# A minibinder for the UPF0102 protein Dpo_7c01680

The target, Dpo_7c01680 from Desulfobacteraceae: MTQYRKQLGRSGEQEAVRHLIESGYTIVETNYTTRFAEIDIIAATQDCLVFVEVKARTSLKKGLPKEAVHAAKQHKIIQAARQFLKTQPSTAWRHIRFDVMEIFFEPAQTRINHIPHAFHIG

The starting binder, 91 residues long: ESALEEARRALRELVRLIRRHPREARRQARITARYFPNPAVRAFFAAVARGSSEIRRRMEAVLRELEGASRRSLRKFINFLRAHQRILEAQ

Predicted complex (target, then binder):
């Protein structure tokens, strides 16, 4: 069970990385860990730095209570992103973006739903 | 300037930056060499990841591949190269 969950997460991140590179992104970091949160992938395209949350699953079953949980996690990811940004020259990136990538491992094929601009610093 | 010439310029500039930032360039190249669709581009980044003397030769192979690329593919490649350059310049 624990081995299976680790394998699923790893496979999901690998699929996300492949998709991003095929779409023209460069990978800056994977599994960037802070005391606030872990950011699954930090990627870049042109002058845009993109923080990506990867959700891997085998089913499209119903979601959780949405706004309170989503907002709290968004806040933690934003705090982790700000920590990363302190390592960057202030002029390096013109745009910052937060994306979600949903990876569905289905019997016939793997499906990817890339949701750009999933949330904002706000 | 055409998309082809822009892509060529961006790749040559990337090679210059790789030489100035070899540790970060090797780290980034390991990921790209594994997943990039085009075999010539994978071979170029594999040479970068190894710190190989073949980097210039592999660059020339990529430049040849660009002549046959669609405008859409060239634009995607330019975006990729520019992001890569920014990552190295941030060092």
């Amino acid at each position: 069970m624990t081995q299976y969950r680790k394998q699923l997460g790893r496979s999901g991140e690998q699929e996300a990385v492949r998709h991003l590179i095929e779409s023209g992104y460069t990978i800056v970091e994977t599994n960037y860990t802070t005391r606030f949160a872990e950011i699954d992938i930090i990627a870049a395209t042109q002058d845009c730095l993109v923080f990506v949350e990867v959700k891997a699953r085998t089913s499209l079953k119903k979601g959780l209570p949405k706004e309170a949980v989503h907002a709290a996690k968004q806040h933690k990811i934003i705090q982790a992103a700000r920590q990363f940004l302190k390592t960057q020259p202030s002029t390096a990136w013109r745009h910052i973006r937060f994306d979600v990538m949903e990876i569905f491992f289905e019997p016939a094929q793997t499906r990817i739903n890339h949701i750009p601009h999933a949330f904002h610093i706000g | 300037e055409s998309a082809l010439e822009e892509a060529r310029r961006a790749l040559r500039e990337l090679v210059r930056l790789i030489r100035r930032h070899p540790r970060e360039a090797r780290r980034q190249a390991r990921i790209t060499a594994r997943y990039f669709p085009n075999p010539a581009v994978r071979a170029f980044f594999a040479a970068v990841a190894r710190g190989s003397s073949e980097i210039r030769r592999r660059m020339e192979a990529v430049l040849r591949e660009l002549e046959g690329a669609s405008r859409r593919s060239l634009r995607k490649f330019i975006n990729f190269l520019r992001a890569h350059q920014r990552i190295l310049e941030a060092q």

The site spans a target helix bearing Val17 and Ile21, a strand from Thr26 to Thr30, and nearby loops bearing Gly24, Gln46, Asp47 and Trp93. Helix 2 of the binder meets the strand, the following loop lays Tyr35 and Phe36 on the target helix, and helix 5 runs from the target's Ser23 to its Trp93.

All structures and binding outcomes here come from computation, not experiment. Each step mutates the working design, the best so far, and is compared with it.

## Y35N/F36L/H84R

Y35N/F36L/H84R ranks far worse. Beforehand, the binder's Tyr35 covers target Val17, Arg18 and Ile21, Phe36 also touches Ile21, and His84 rests on target Thr26. The variant has no reliable pose. Removing two aromatic rings from a largely hydrophobic patch is a plausible cause, though Arg84 may contribute.

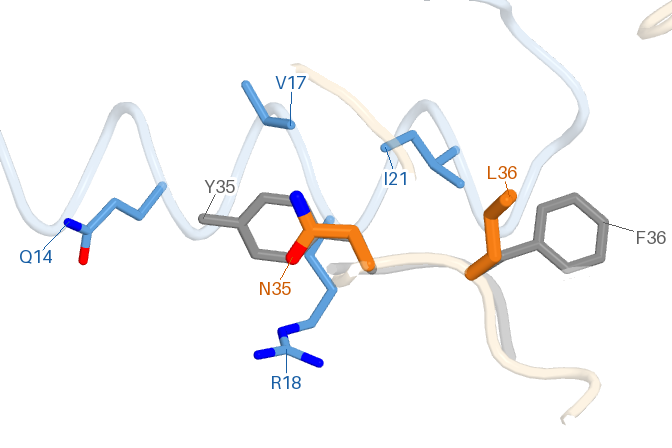
Y35N and F36L near target Gln14, Val17, Arg18 and Ile21, with old side chains gray, new ones orange and target residues blue. Here and below, any dashes link polar atoms that lie close in one sampled model; the discussion ignores those that don't recur across predictions.

## A83K/R86M

A83K/R86M is predicted to be severely damaging. The binder's Ala83 lies against target Ala44 and Thr45, while Arg86 hydrogen-bonds to the backbone of target Gln46 and Ala92. No dependable placement emerges for the variant. Lysine may be too long for the first position, and methionine cannot donate the bonds at the second.

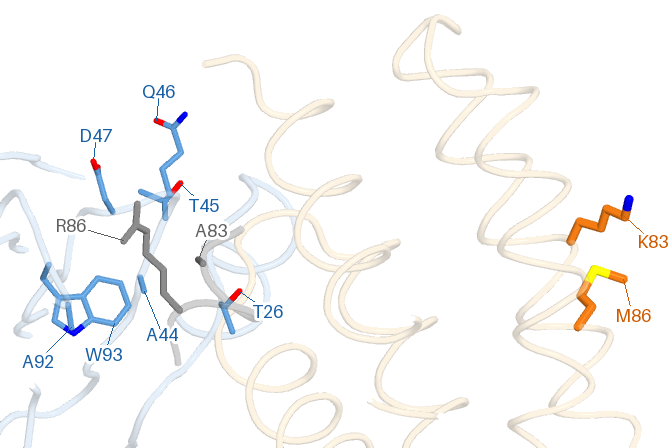
A83K and R86M, overlaid on the earlier pose, near target Ala44, Thr45, Gln46, Ala92 and Trp93.

## A3L/A33K

A3L/A33K ranks better and becomes the working design. Neither position touches the target consistently, before or after. Elsewhere, hydrogen bonds from the binder's Lys76 to target Glu22 and from its Asn79 to target Gln46 disappear. The contacts do not explain the gain.

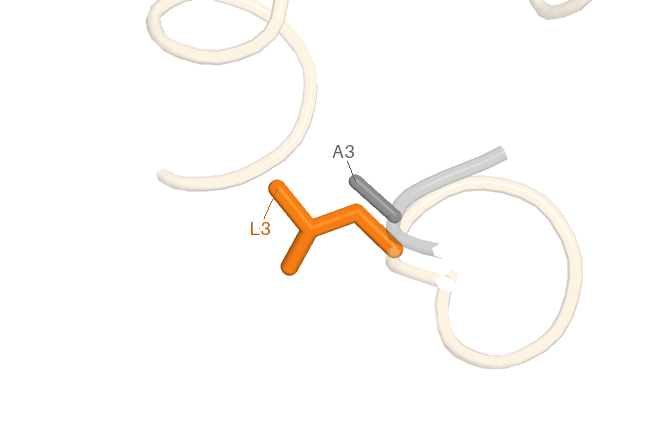
A3L, with no target residue close enough to draw.

## N79R/H84S/I87V

N79R/H84S/I87V is expected to be a stronger binder and is carried forward. The binder's Arg79 gives up a backbone hydrogen bond with target Gln46 but bonds to the backbone of Ser23 and touches Gly24. Ser84 hydrogen-bonds to target Thr26, where histidine only made contact. Val87 keeps target Trp93 while releasing Thr26 and Val28, and the binder's Thr32 gains target Ile21 and Ile27. Pairing two hydroxyls at Thr26 may help, but no mutation is tested alone.

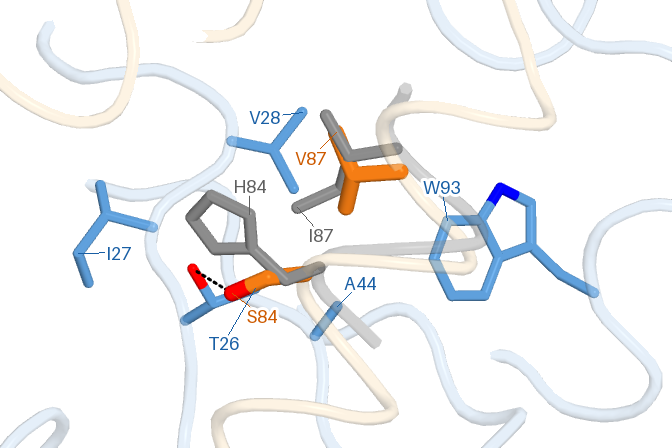
I87V and H84S near target Thr26, Val28 and Trp93.

## Y35F/R86E

Computed binding goes down sharply with Y35F/R86E, and the model cannot place the binder with confidence. Phe35 lacks the hydroxyl of the tyrosine that covers the target helix. Glu86 replaces a positive charge with a negative one beside target Asp47 and cannot donate arginine's bond to the Ala92 backbone. Repulsion is a reasonable suspect, without clearing Phe35.

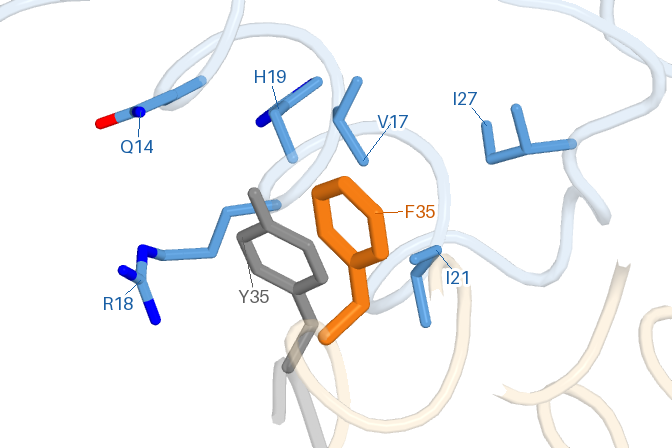
Y35F, overlaid on the earlier pose, near target Val17, Arg18 and Ile21.

## R79V/A83V

R79V/A83V underperforms by a wide margin in silico. The binder's Val79 touches only target Gln46, losing Ser23 and Gly24. Val83 keeps alanine's neighbors, target Thr26, Ala44 and Thr45, and adds Gln46. Meanwhile the binder's Phe80 loses target Gly24, backbone hydrogen bond included, and Tyr25. The branched valines may shift helix 5 away from this loop.

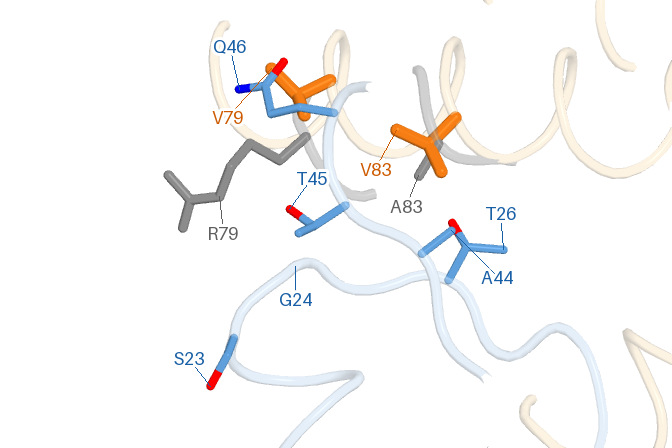
A83V and R79V near target Ser23, Gly24, Thr26, Ala44, Thr45 and Gln46.

## T32L/S84T

T32L/S84T is predicted to be advantageous and joins the working design. The binder's Leu32 loses target Ile21 but keeps Ile27, a natural partner for a nonpolar side chain. Thr84 preserves the hydrogen bond to target Thr26. The binder's Gln28 also gains bonds to target Thr26 and the Ile27 backbone, so a better fit along the strand may account for the improvement.

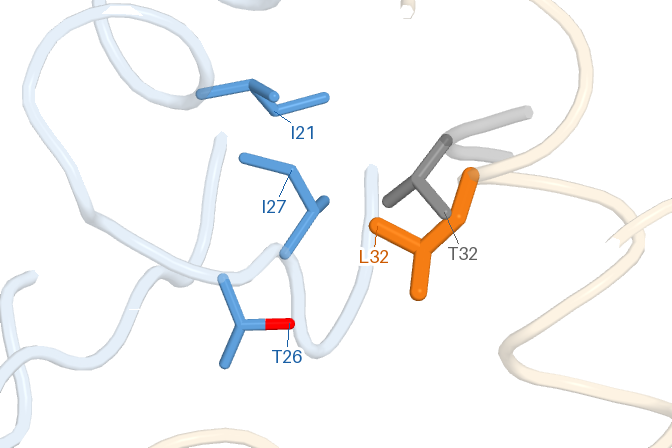
T32L near target Ile21, Thr26 and Ile27.

## R34A/Y35R

R34A/Y35R is expected to be a much weaker binder. The binder's Arg34 only grazes target Gln14, whereas Tyr35 covers Gln14, Val17 and Ile21. The variant's position on the target is uncertain. Exchanging a ring for a flexible, charged chain over hydrophobic residues seems the likelier cause.

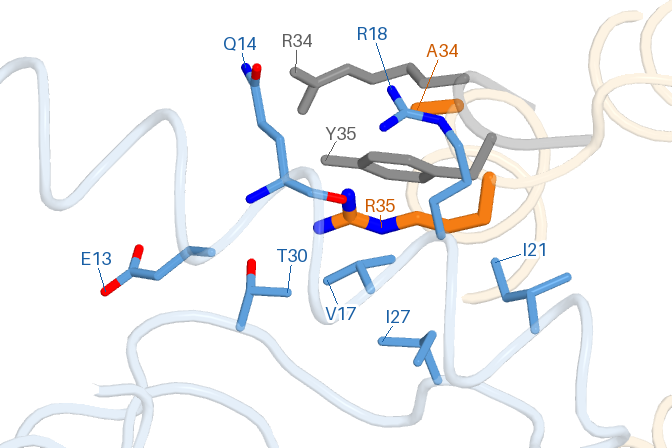
Y35R and R34A, overlaid on the earlier pose, near target Gln14, Val17 and Ile21.

## R79Q/V87Y

R79Q/V87Y is predicted to be tolerated, with no gain to carry forward. The binder's Arg79 now touches only target Gly24, and glutamine does the same. Tyr87 keeps target Trp93 and adds Val28, suggesting room for a ring. Elsewhere, the binder's Gln91 gains a hydrogen bond to target Gln88, while its Arg86 loses Asp47.

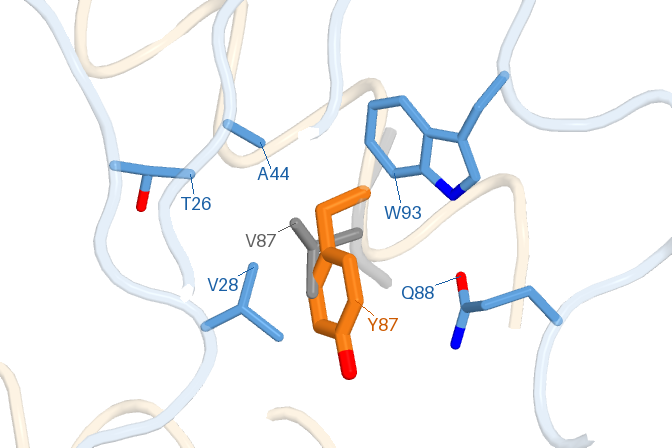
V87Y near target Val28, Gln88 and Trp93.

## K33R/K76R

K33R/K76R ranks about the same and is not kept. Binder position 33 still has no lasting target contact, and Arg76 rests on target Ser23 as lysine does. Both mutations preserve a long, positively charged side chain, consistent with the lack of change.

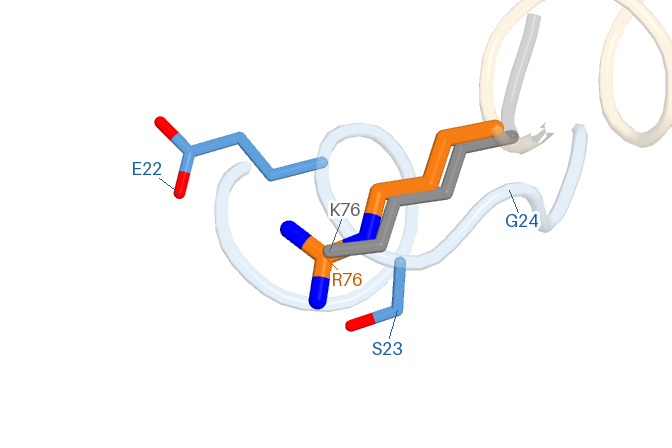
K76R near target Glu22, Ser23 and Gly24.

## Q28M/F36M/V87I

Q28M/F36M/V87I ranks worse. The binder's Met28 merely brushes target Thr26 and Ile27, where glutamine makes two hydrogen bonds. Met36 retains target Ile21, and Ile87 adds target Val28 to its contact with Trp93. The lost amide is the most visible cost, and the extra nonpolar contact apparently fails to compensate.

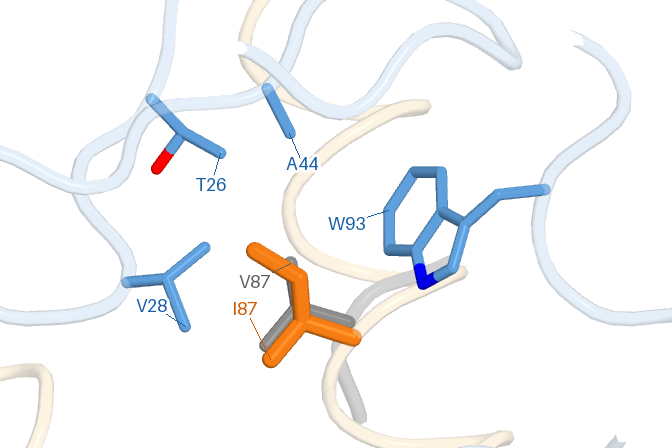
V87I near target Thr26, Val28 and Trp93.

## P37F/K76M

P37F/K76M leaves computed binding essentially level, so the working design stands. The binder's Phe37 lies against target Arg18, whereas proline only skims Glu22. Met76 extends from target Ser23 to Glu22 and Gly24. This broader contact brings no predicted benefit, and position 76 appears not to need its positive charge.

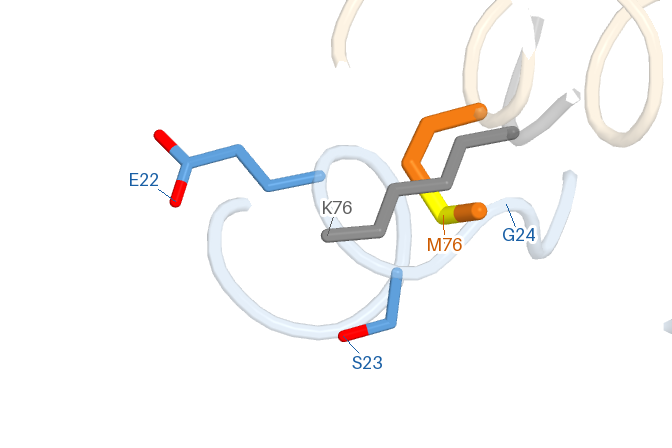
K76M near target Glu22, Ser23 and Gly24.

## R34N/R86M

R34N/R86M underperforms in silico. The binder's Asn34 gives up a marginal contact with target Gln14. Met86 still lies against target Asp47 and Trp93, but the hydrogen bonds to the Gln46 and Ala92 backbone are gone. Methionine thus seems to supply arginine's length without its polar function. Because a pose survives here, Lys83 probably contributes to the larger loss with A83K/R86M.

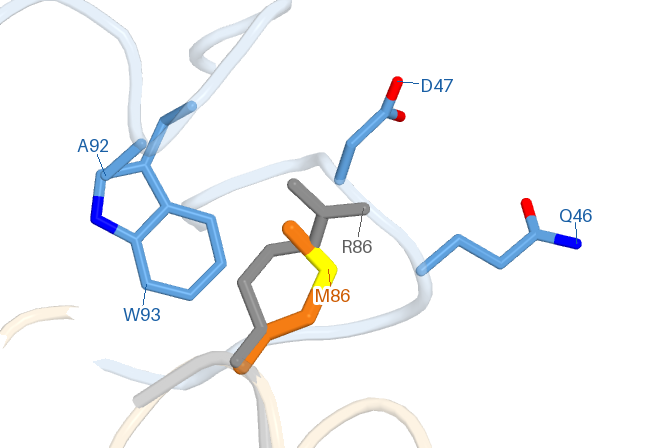
R86M near target Gln46, Asp47, Ala92 and Trp93.

## R79Y/R86F

R79Y/R86F is predicted to be highly damaging, leaving no trustworthy pose. Rigid rings replace the binder's arginines beside target Gly24 and between target Asp47 and Trp93. Phe86 cannot bond to the target backbone, and either ring may be hard to accommodate.

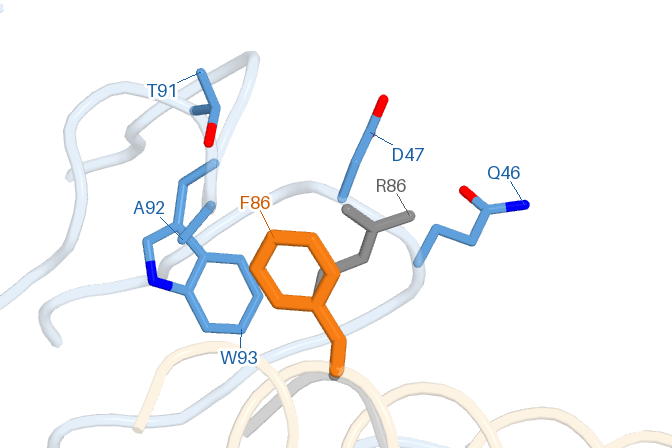
R86F, overlaid on the earlier pose, near target Gln46, Asp47, Ala92 and Trp93.

## K76D/A83Y/T84H

Computed binding goes down steeply with K76D/A83Y/T84H, and no binding mode is well supported. The binder's Asp76 brings negative charge near target Ser23 and Glu22, and His84 removes the hydroxyl that bonds to target Thr26. Tyr83 puts a large ring where alanine fits against target Thr26, Ala44 and Thr45. The starting design accommodates His84, so crowding at 83 is a stronger suspect.

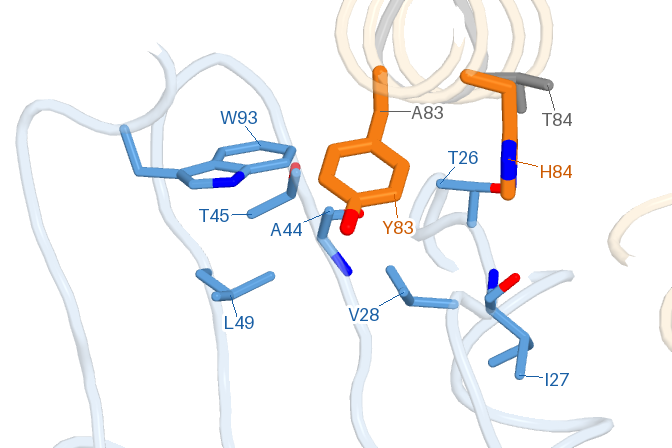
A83Y and T84H, overlaid on the earlier pose, near target Thr26, Ala44 and Thr45.

## R34Q/F80Y

R34Q/F80Y ranks far worse. The binder's Gln34 loses the faint contact with target Gln14. Tyr80 keeps target Gly24 and Thr26 and adds Tyr25, but the backbone hydrogen bond to Gly24 disappears. The binder's Lys76 also leaves target Ser23, and its Gln28 trades a bond to Thr26 for one to the Val28 backbone. The added hydroxyl may displace helix 5, though Gln34 cannot be excluded.

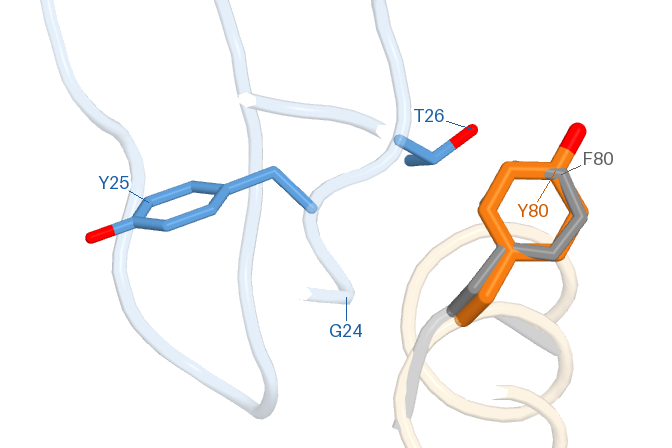
F80Y near target Gly24, Tyr25 and Thr26.

## R27K/L32M/F80M

R27K/L32M/F80M performs on a par in silico and is not adopted. The binder's Lys27 keeps the salt bridge to target Glu29 but loses the bond to the Val28 backbone. Met32 switches from target Ile27 to Ile21. Met80 keeps the backbone bond to target Gly24 and touches Gly24, Tyr25 and Thr26, suggesting that a flexible nonpolar chain can replace the ring. New binder contacts with target Gln46 may offset the loss of Gln28's bond to Thr26.

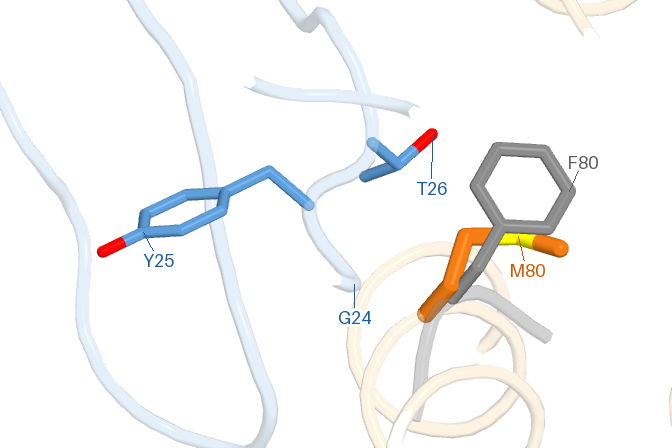
F80M near target Gly24, Tyr25 and Thr26.

## Y35F/R86K

Y35F/R86K is expected to be a far weaker binder, with no convincing pose. The binder's Phe35 keeps a ring for target Val17 and Ile21, and Lys86 keeps a positive charge. Lysine, however, may not span the target's Gln46 and Ala92 backbone as arginine does. Since Met86 can retain a pose and neither Phe35 variant does, the tyrosine hydroxyl may matter too, although its contacts do not show why.

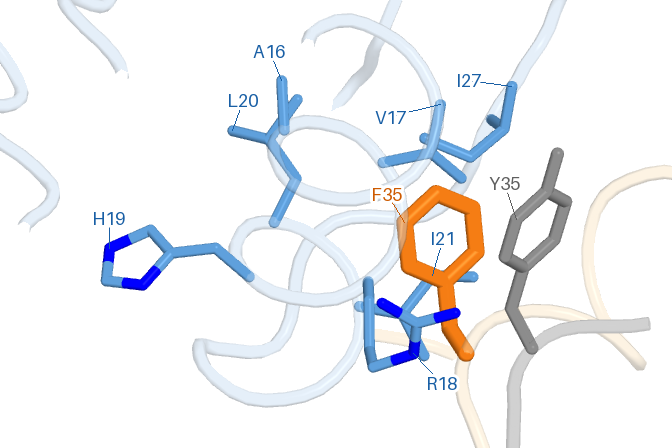
Y35F, overlaid on the earlier pose, near target Val17, Arg18 and Ile21.

## The final design

The best design comes from the T32L/S84T step and differs from the start by A3L/T32L/A33K/N79R/H84T/I87V. It ranks far better than the starting binder, and its interface is predicted with confidence.

Its sequence: ESLLEEARRALRELVRLIRRHPREARRQARILKRYFPNPAVRAFFAAVARGSSEIRRRMEAVLRELEGASRRSLRKFIRFLRATQRVLEAQ

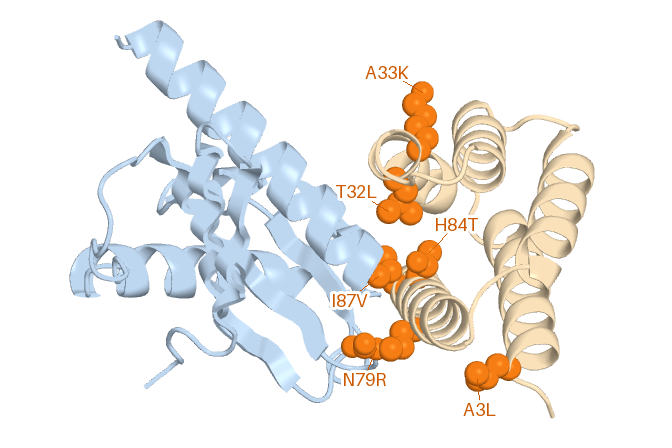
The final complex, with the target pale blue, the binder pale orange and side chains that differ from the start as orange spheres.

## What the target wants

The predictions favor keeping three binder residues: Tyr35 over target Val17 and Ile21, a small Ala83 against target Thr26, Ala44 and Thr45, and Arg86 bonding to the target backbone at Gln46 and Ala92. Every variant that replaces one of them ranks lower, though always with other mutations present.

Along the target strand, the models favor Gln28 as a hydrogen-bonding partner, a small hydroxyl residue at 84 for target Thr26, and a positive charge at 27 for target Glu29. Nonpolar binder residues at 31, 32 and 36 cover target Ile27 and Ile21. Position 80 suits phenylalanine or methionine, with its backbone bonded to target Gly24.

There is more latitude at binder position 87, where valine or tyrosine meets target Trp93, at 79, which accepts arginine or glutamine, and at 76, which accepts lysine, arginine or methionine. The predictions argue against bulk at 83, tyrosine at 80, and even conservative replacements at 35 and 86. They also give little reward for extra contact area, and generally favor designs that preserve the hydrogen bonds to the target's backbone.